# Substitutions in a minibinder against 1,4-dihydroxy-2-naphthoyl-CoA hydrolase

The target was 1,4-dihydroxy-2-naphthoyl-CoA hydrolase from Cyanobacteriota.

Target sequence: MGFRYERTVRLADTDAAGVVYFARVLSMCHEAYEASLEAAGVPLASWIREGTIALPIVHAHADFYRPLSCGDQLAIALAPQPLGDSEFAVAYELTGQEPTGPKLAEATTRHACIQPQQRQRIPLPVALWQWLQAA

Starting design, a 70-residue minibinder: DELEEAFDFANEIYREFFKENMDDDDMMVRITEYFDDDGDFVIIVEQRRKNDDGEFEPYKRVKIKVKLKN

Predicted structure:
């Protein structure tokens, strides 16, 4: 997937030492993921409002090679891939604005597709499969 | 609450591990989050260093487990 999300690190993302909270980096990745779904026409907001489909994160890991600081301008590239009938993963790569610059961090999230009232696994809907296939 | 305290503690460890590594490209910090078999939430904060083959391997590790109600 060639989706790229740009995000400036804000003061609110940082601790007292000016270093980004690691949890905020995962939130930035989730922003990119939501933007990618929106760009592909996946109706995530409708699914949540209707209570028909939820895509919770069930596992995450992130590797941090350099600290991020307030004012850094990040590029987040994501690559989704299926893991089975009811699961997918998204891999993220975070760099500065320079395309040849070093990798600052990378992350992977694993998502399950569920029916939220019964919390049962359900198959990925067609719109999600189309999003996954465009990678 | 107990989950918020766990994230604050994990961030302190993350900052300490990264502070040790700011000038060394041979180190990195890995954060892992998941629910274990009992449904409890786990955060692992791991400082890793490159070995002779150029692969990162564990050097320091802290595991934080939060028992969730219901």
């Amino acid at each position: 997937m060639g989706f790229r999300y740009e995000r400036t690190v804000r003061l609110a993302d940082t601790d007292a030492a000016g270093v980004v909270y690691f949890a905020r980096v995962l939130s930035m990745c989730h922003e990119a993921y939501e933007a990618s779904l929106e760009a592909a026409g996946v109706p995530l907001a409708s699914w949540i409002r209707e209570g028909t489909i939820a895509l919770p994160i069930v596992h995450a890991h992130a590797d941090f090679y350099r600290p991020l600081s307030c004012g850094d301008q990040l590029a987040i590239a994501l690559a989704p891939q299926p893991l089975g009938d009811s699961e997918f993963a998204v891999a993220y790569e975070l760099t500065g604005q320079e395309p040849t610059g070093p990798k600052l961090a990378e992350a992977t999230t694993r998502h399950a597709c569920i029916q939220p009232q019964q919390r049962q696994r359900i198959p990925l809907p067609v719109a999600l499969w189309q999003w996954l296939q465009a990678a | 609450d107990e989950l918020e305290e766990a994230f604050d503690f994990a961030n302190e460890i993350y900052r300490e591990f990264f502070k040790e590594n700011m000038d060394d490209d041979d180190m990195m910090v890995r954060i892992t989050e998941y629910f274990d078999d009992d449904g409890d939430f786990v955060i692992i904060v791991e400082q890793r260093r490159k070995n002779d083959d150029g692969e990162f391997e564990p050097y320091k590790r802290v595991k934080i487990k939060v028992k969730l109600k219901n």

The site comprised a target strand from V58 to F64, the adjoining loop from Y65 to P67, and a neighboring patch including D15, V19, Y21 and F22. The binder paired its first strand with the target strand and laid its first helix across the patch. All structures and binding effects described here were predicted by computer, and none was measured.

Each mutant was built on the best design so far and compared with it. Substitutions always refer to binder residues.

## E33L

E33L gave a predicted gain and was carried forward. Both glutamate and leucine made a backbone hydrogen bond to target A60, so the contacts did not explain the improvement. Leucine may better suit the nonpolar surroundings near target F22 and L26.

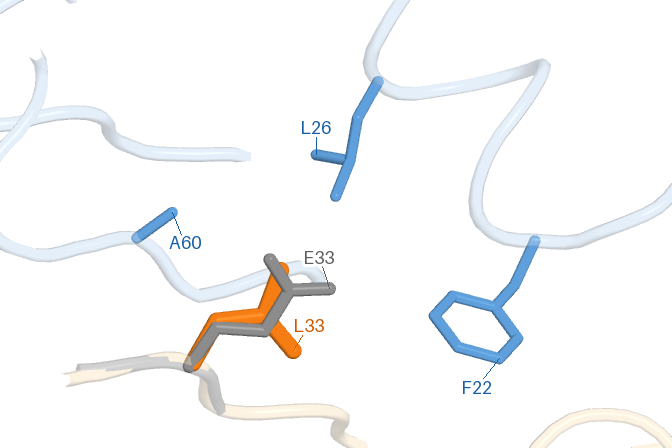
E33L near target F22, L26 and A60, with the old side chain in gray, the new one in orange and target residues in blue. The close-ups each come from a single predicted structure, whose polar contacts are dashed; the text counts only contacts that most of the models share.

## A10D/N11I

Predicted affinity fell sharply with A10D/N11I. Alanine had rested against target F22, whereas aspartate found no stable partner. Isoleucine still touched target Y21 and F22 but could not make asparagine's hydrogen bonds to target D15 and the F22 backbone. Either the missing bonds or a charge beside an aromatic ring could have been responsible.

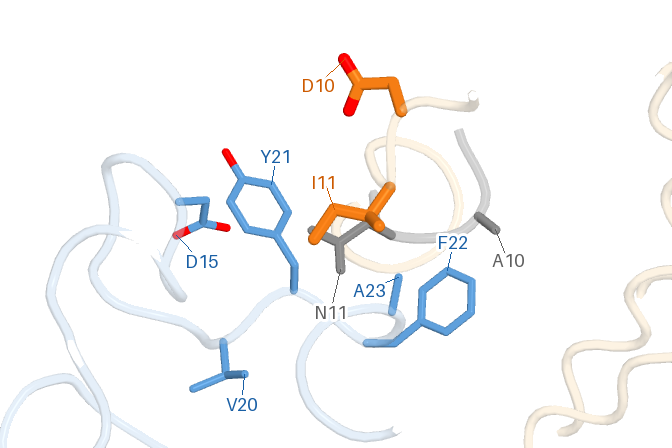
A10D/N11I beside target D15, Y21 and F22.

## Y14R/I31K

Y14R/I31K caused a large predicted loss. The binder's Y14, on the helix, and I31, on the strand, had both nestled against target F22 and F64. The mutant could not be placed reliably on the target, so its contacts were uncertain. Burying positive charge in this aromatic patch was probably costly, though neither substitution was tried alone.

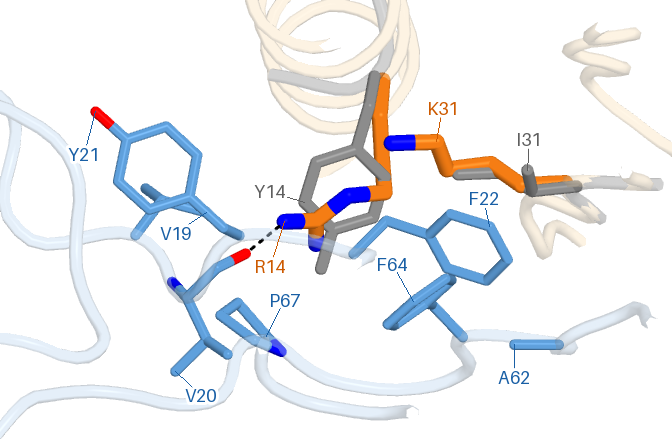
Y14R/I31K with target F22, A62 and F64.

## A10L/D25Y

Computed binding went down with A10L/D25Y. Leucine touched target F22 as alanine had. In a binder loop, tyrosine lay against target R66 but gave up aspartate's salt bridge to it, a plausible cost. Binder N11 also lost its hydrogen bond to target D15.

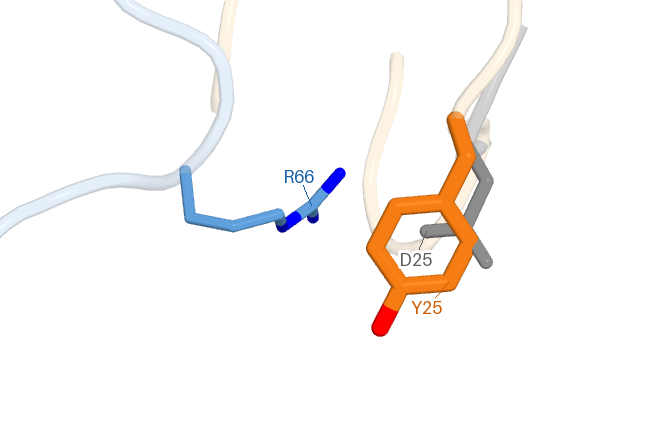
D25Y beside target R66.

## N11H/Y14F

The modelled interaction got stronger with N11H/Y14F, and both substitutions were kept. Histidine preserved the hydrogen bond to target D15 and the contact with Y21, while giving up asparagine's interactions with F22. Phenylalanine stayed against target F22 and F64 and also reached V19. Removing tyrosine's hydroxyl may have suited this hydrophobic patch, but the credit belonged to the pair.

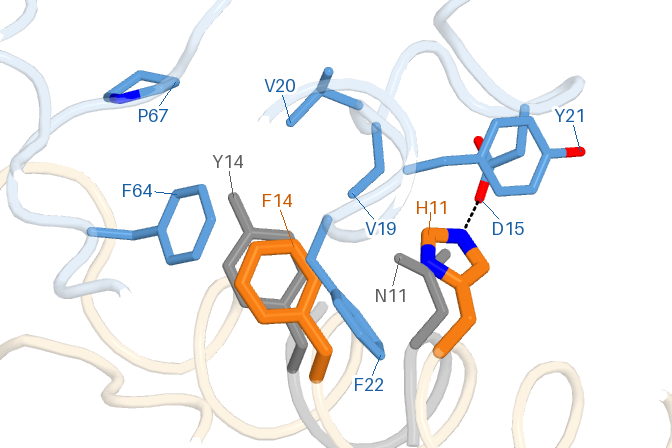
N11H/Y14F among target D15, V19, Y21, F22 and F64.

## R30Y

R30Y alone made predicted affinity much lower. Arginine had extended from the binder strand to form a salt bridge with target D63, whereas tyrosine leaned on target H61 instead. An aromatic contact apparently could not replace the charge pair.

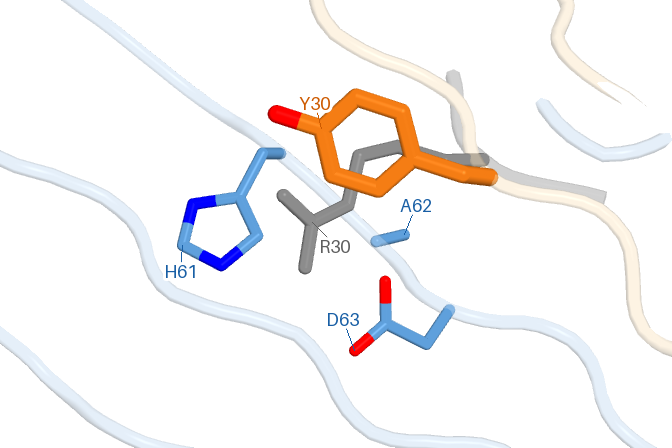
R30Y opposite target H61, A62 and D63.

## M22R/V29T

M22R/V29T left computed binding about the same and was not kept. The binder's loop methionine had only grazed target P67, and arginine made no lasting contact. Threonine retained valine's backbone hydrogen bond to target F64, as expected for a bond that does not involve the side chain.

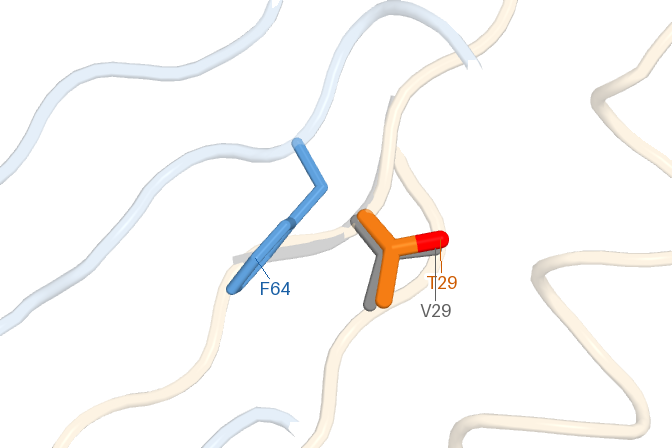
V29T next to target F64.

## D1N/F18M

Predicted affinity increased with D1N/F18M, which became the best design so far. Neither residue at position 1 engaged the target consistently. On the helix, phenylalanine had touched target F64, Y65, R66 and P67, while methionine touched only F64. Flexible methionine may have fitted more easily, or removing the N-terminal aspartate's charge may have helped. The contacts alone offered no explanation.

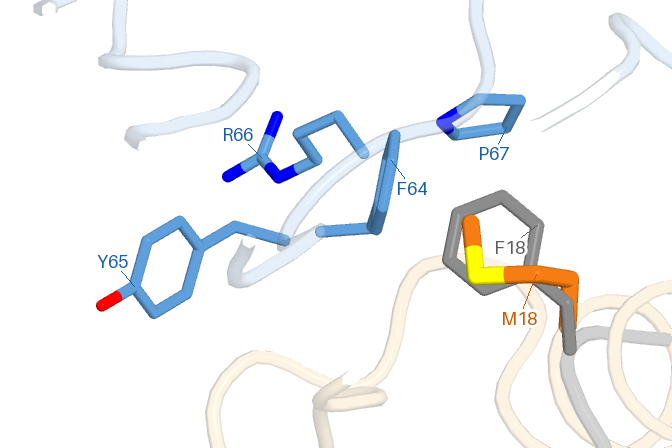
F18M beside target F64, Y65, R66 and P67.

## F35Y

F35Y made no appreciable difference to predicted affinity and was set aside. Both rings merely brushed target I57 and V58 at the edge of the site, where the added hydroxyl found no target partner.

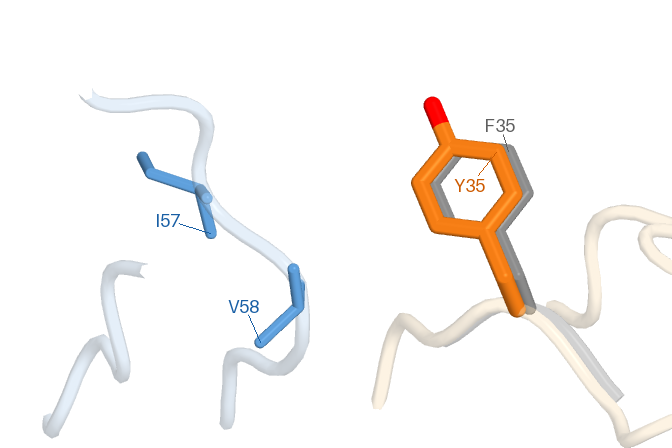
F35Y near target I57 and V58.

## R30E/L33K

The modelled interaction became far weaker with R30E/L33K. Glutamate hydrogen-bonded to target H61, but replaced the salt bridge to D63 with a negative charge close to that aspartate. Lysine kept the backbone bond to target A60 and lay against nonpolar L26 and A60. Losing arginine had already been costly in R30Y, which made position 30 a likely cause, though lysine may have contributed.

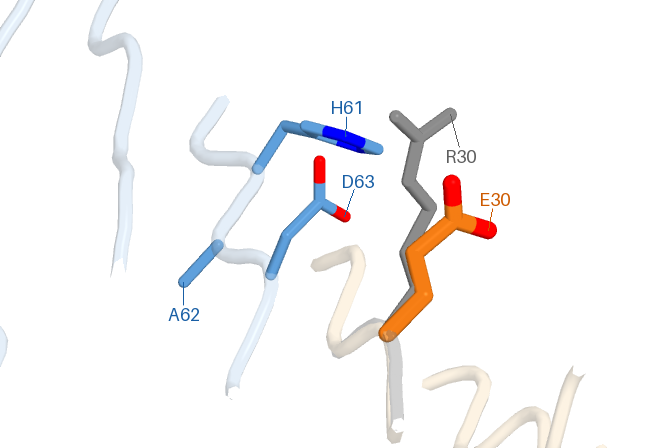
R30E opposite target H61, A62 and D63.

## F7Y/F35W

Computed binding held about level with F7Y/F35W, so neither substitution was retained. Tyrosine covered target F22 and A23 as the helix's phenylalanine had. Despite its larger ring, tryptophan still only skimmed target I57 and V58.

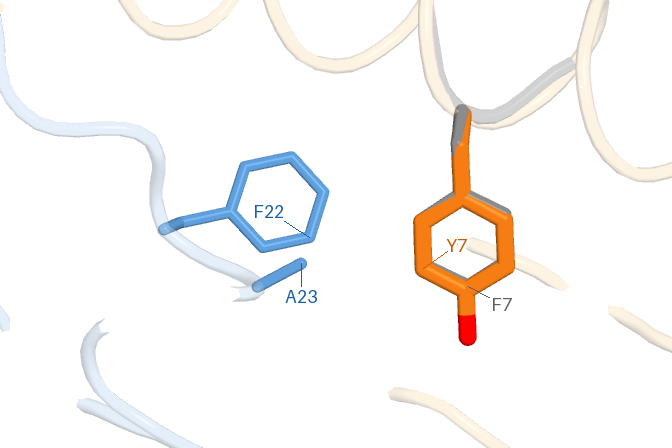
F7Y against target F22 and A23.

## A10L/F35H

A10L/F35H brought no clear predicted gain or loss and was not adopted. Leucine maintained alanine's contact with target F22, and histidine reduced an already faint contact to target V58 alone. Leucine's apparent tolerance here suggested that D25Y had driven the earlier loss with A10L/D25Y, although the surrounding design had since changed.

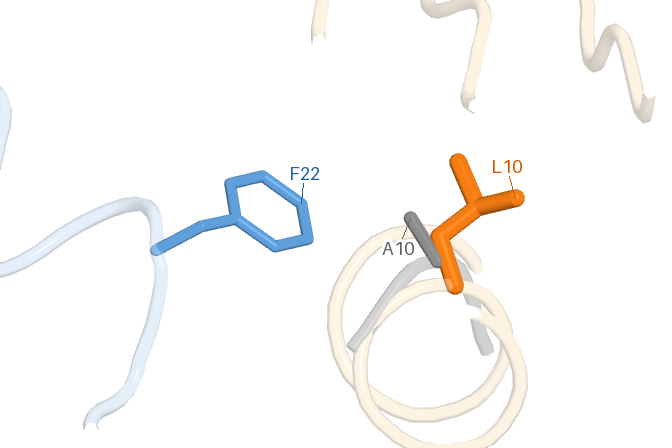
A10L against target F22.

## M28R

Predicted affinity decreased with M28R. Like methionine, arginine lay along target D63 and Y65, and it added a salt bridge to the former and a hydrogen bond to the latter. However, binder F56 lost contact with target Y65. Arginine may have disturbed that packing or competed with binder R30 for target D63. Extra polar bonds did not guarantee a better prediction.

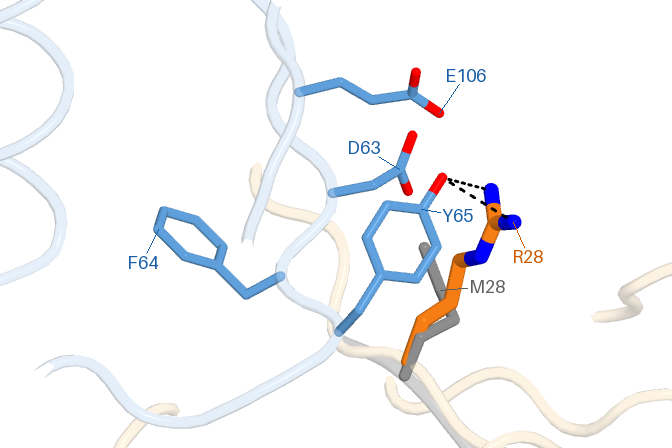
M28R near target D63, Y65 and E106.

## H11N/R15L

Computed binding dropped with H11N/R15L. The restored asparagine regained its hydrogen bond to the target F22 backbone but did not keep histidine's bond to D15. Leucine touched target D15 and V19 but could not reproduce arginine's salt bridge. Target D15 thus lost both polar partners, which may explain the decline.

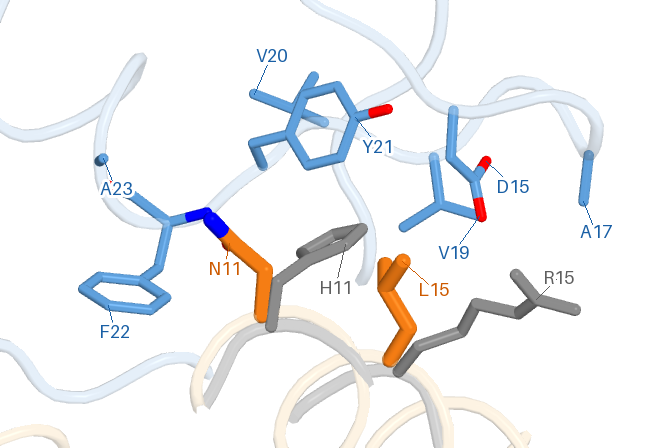
H11N/R15L around target D15, V19, Y21 and F22.

## A10G

With A10G, predicted affinity was essentially unchanged, and alanine stayed. Glycine scarcely reached target F22, while binder H11 and F14 picked up contacts with target V19, and binder L33 with target L26. Either alanine's methyl group contributed little or these adjustments compensated.

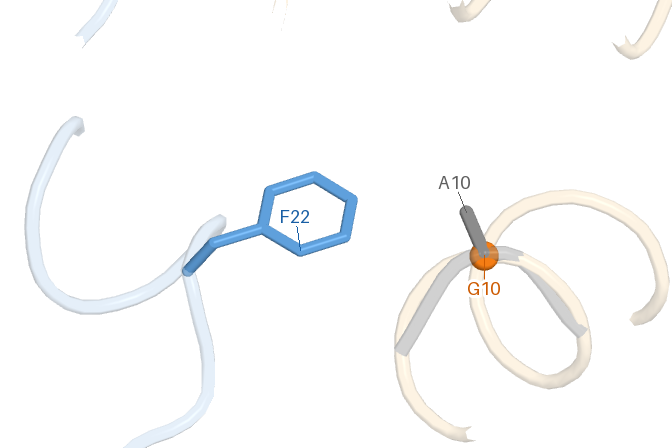
A10G beside target F22.

## V29L/L33Q

V29L/L33Q produced a predicted loss. The backbone hydrogen bonds from position 29 to target F64 and from position 33 to target A60 both survived, so the contacts showed no obvious cause. A polar side chain at 33 may have been less suitable, consistent with the glutamate and lysine results, but V29L could also have mattered.

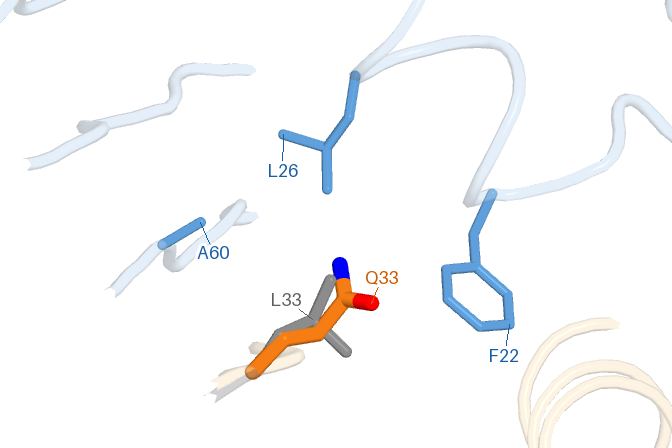
L33Q near target F22, L26 and A60.

## The resulting design

The best design overall combined D1N, N11H, Y14F, F18M and E33L. Its predicted affinity was much higher than the starting design's, and its interface was modelled with confidence.

Final sequence: NELEEAFDFAHEIFREFMKENMDDDDMMVRITLYFDDDGDFVIIVEQRRKNDDGEFEPYKRVKIKVKLKN

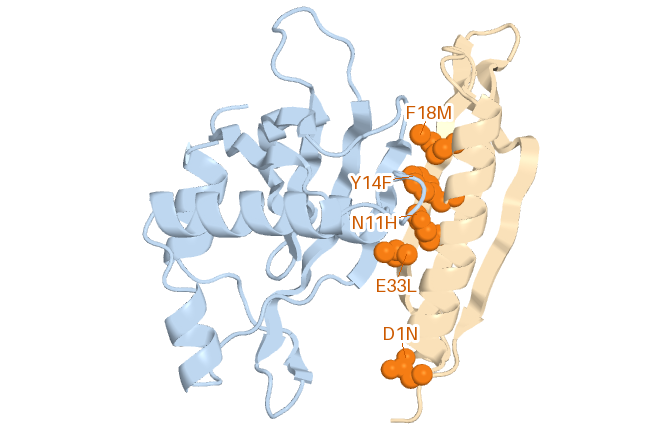
The final complex, with the target in pale blue, the binder in pale orange and side chains that differ from the start as orange spheres.

## What this target wants from a binder

The predictions favored a binder strand paired through backbone hydrogen bonds from positions 29, 31 and 33 to target F64, A62 and A60. They also favored hydrophobic cover for target F22 and F64, supplied by binder F7, F14, M18 and I31. Leucine was the preferred residue tried at 33, and methionine did better than arginine at 28, beside target Y65.

Around this core, the favored designs matched the target's charges. Binder R30 paired with target D63, the best-supported case, while binder H11 and R15 engaged target D15, and binder D25 met target R66. Position 35 tolerated several aromatic rings, and position 10 tolerated glycine, alanine or leucine.

The predictions argued against putting charges into the aromatic patch, placing an acid opposite target D63, or trading existing salt bridges for packing contacts.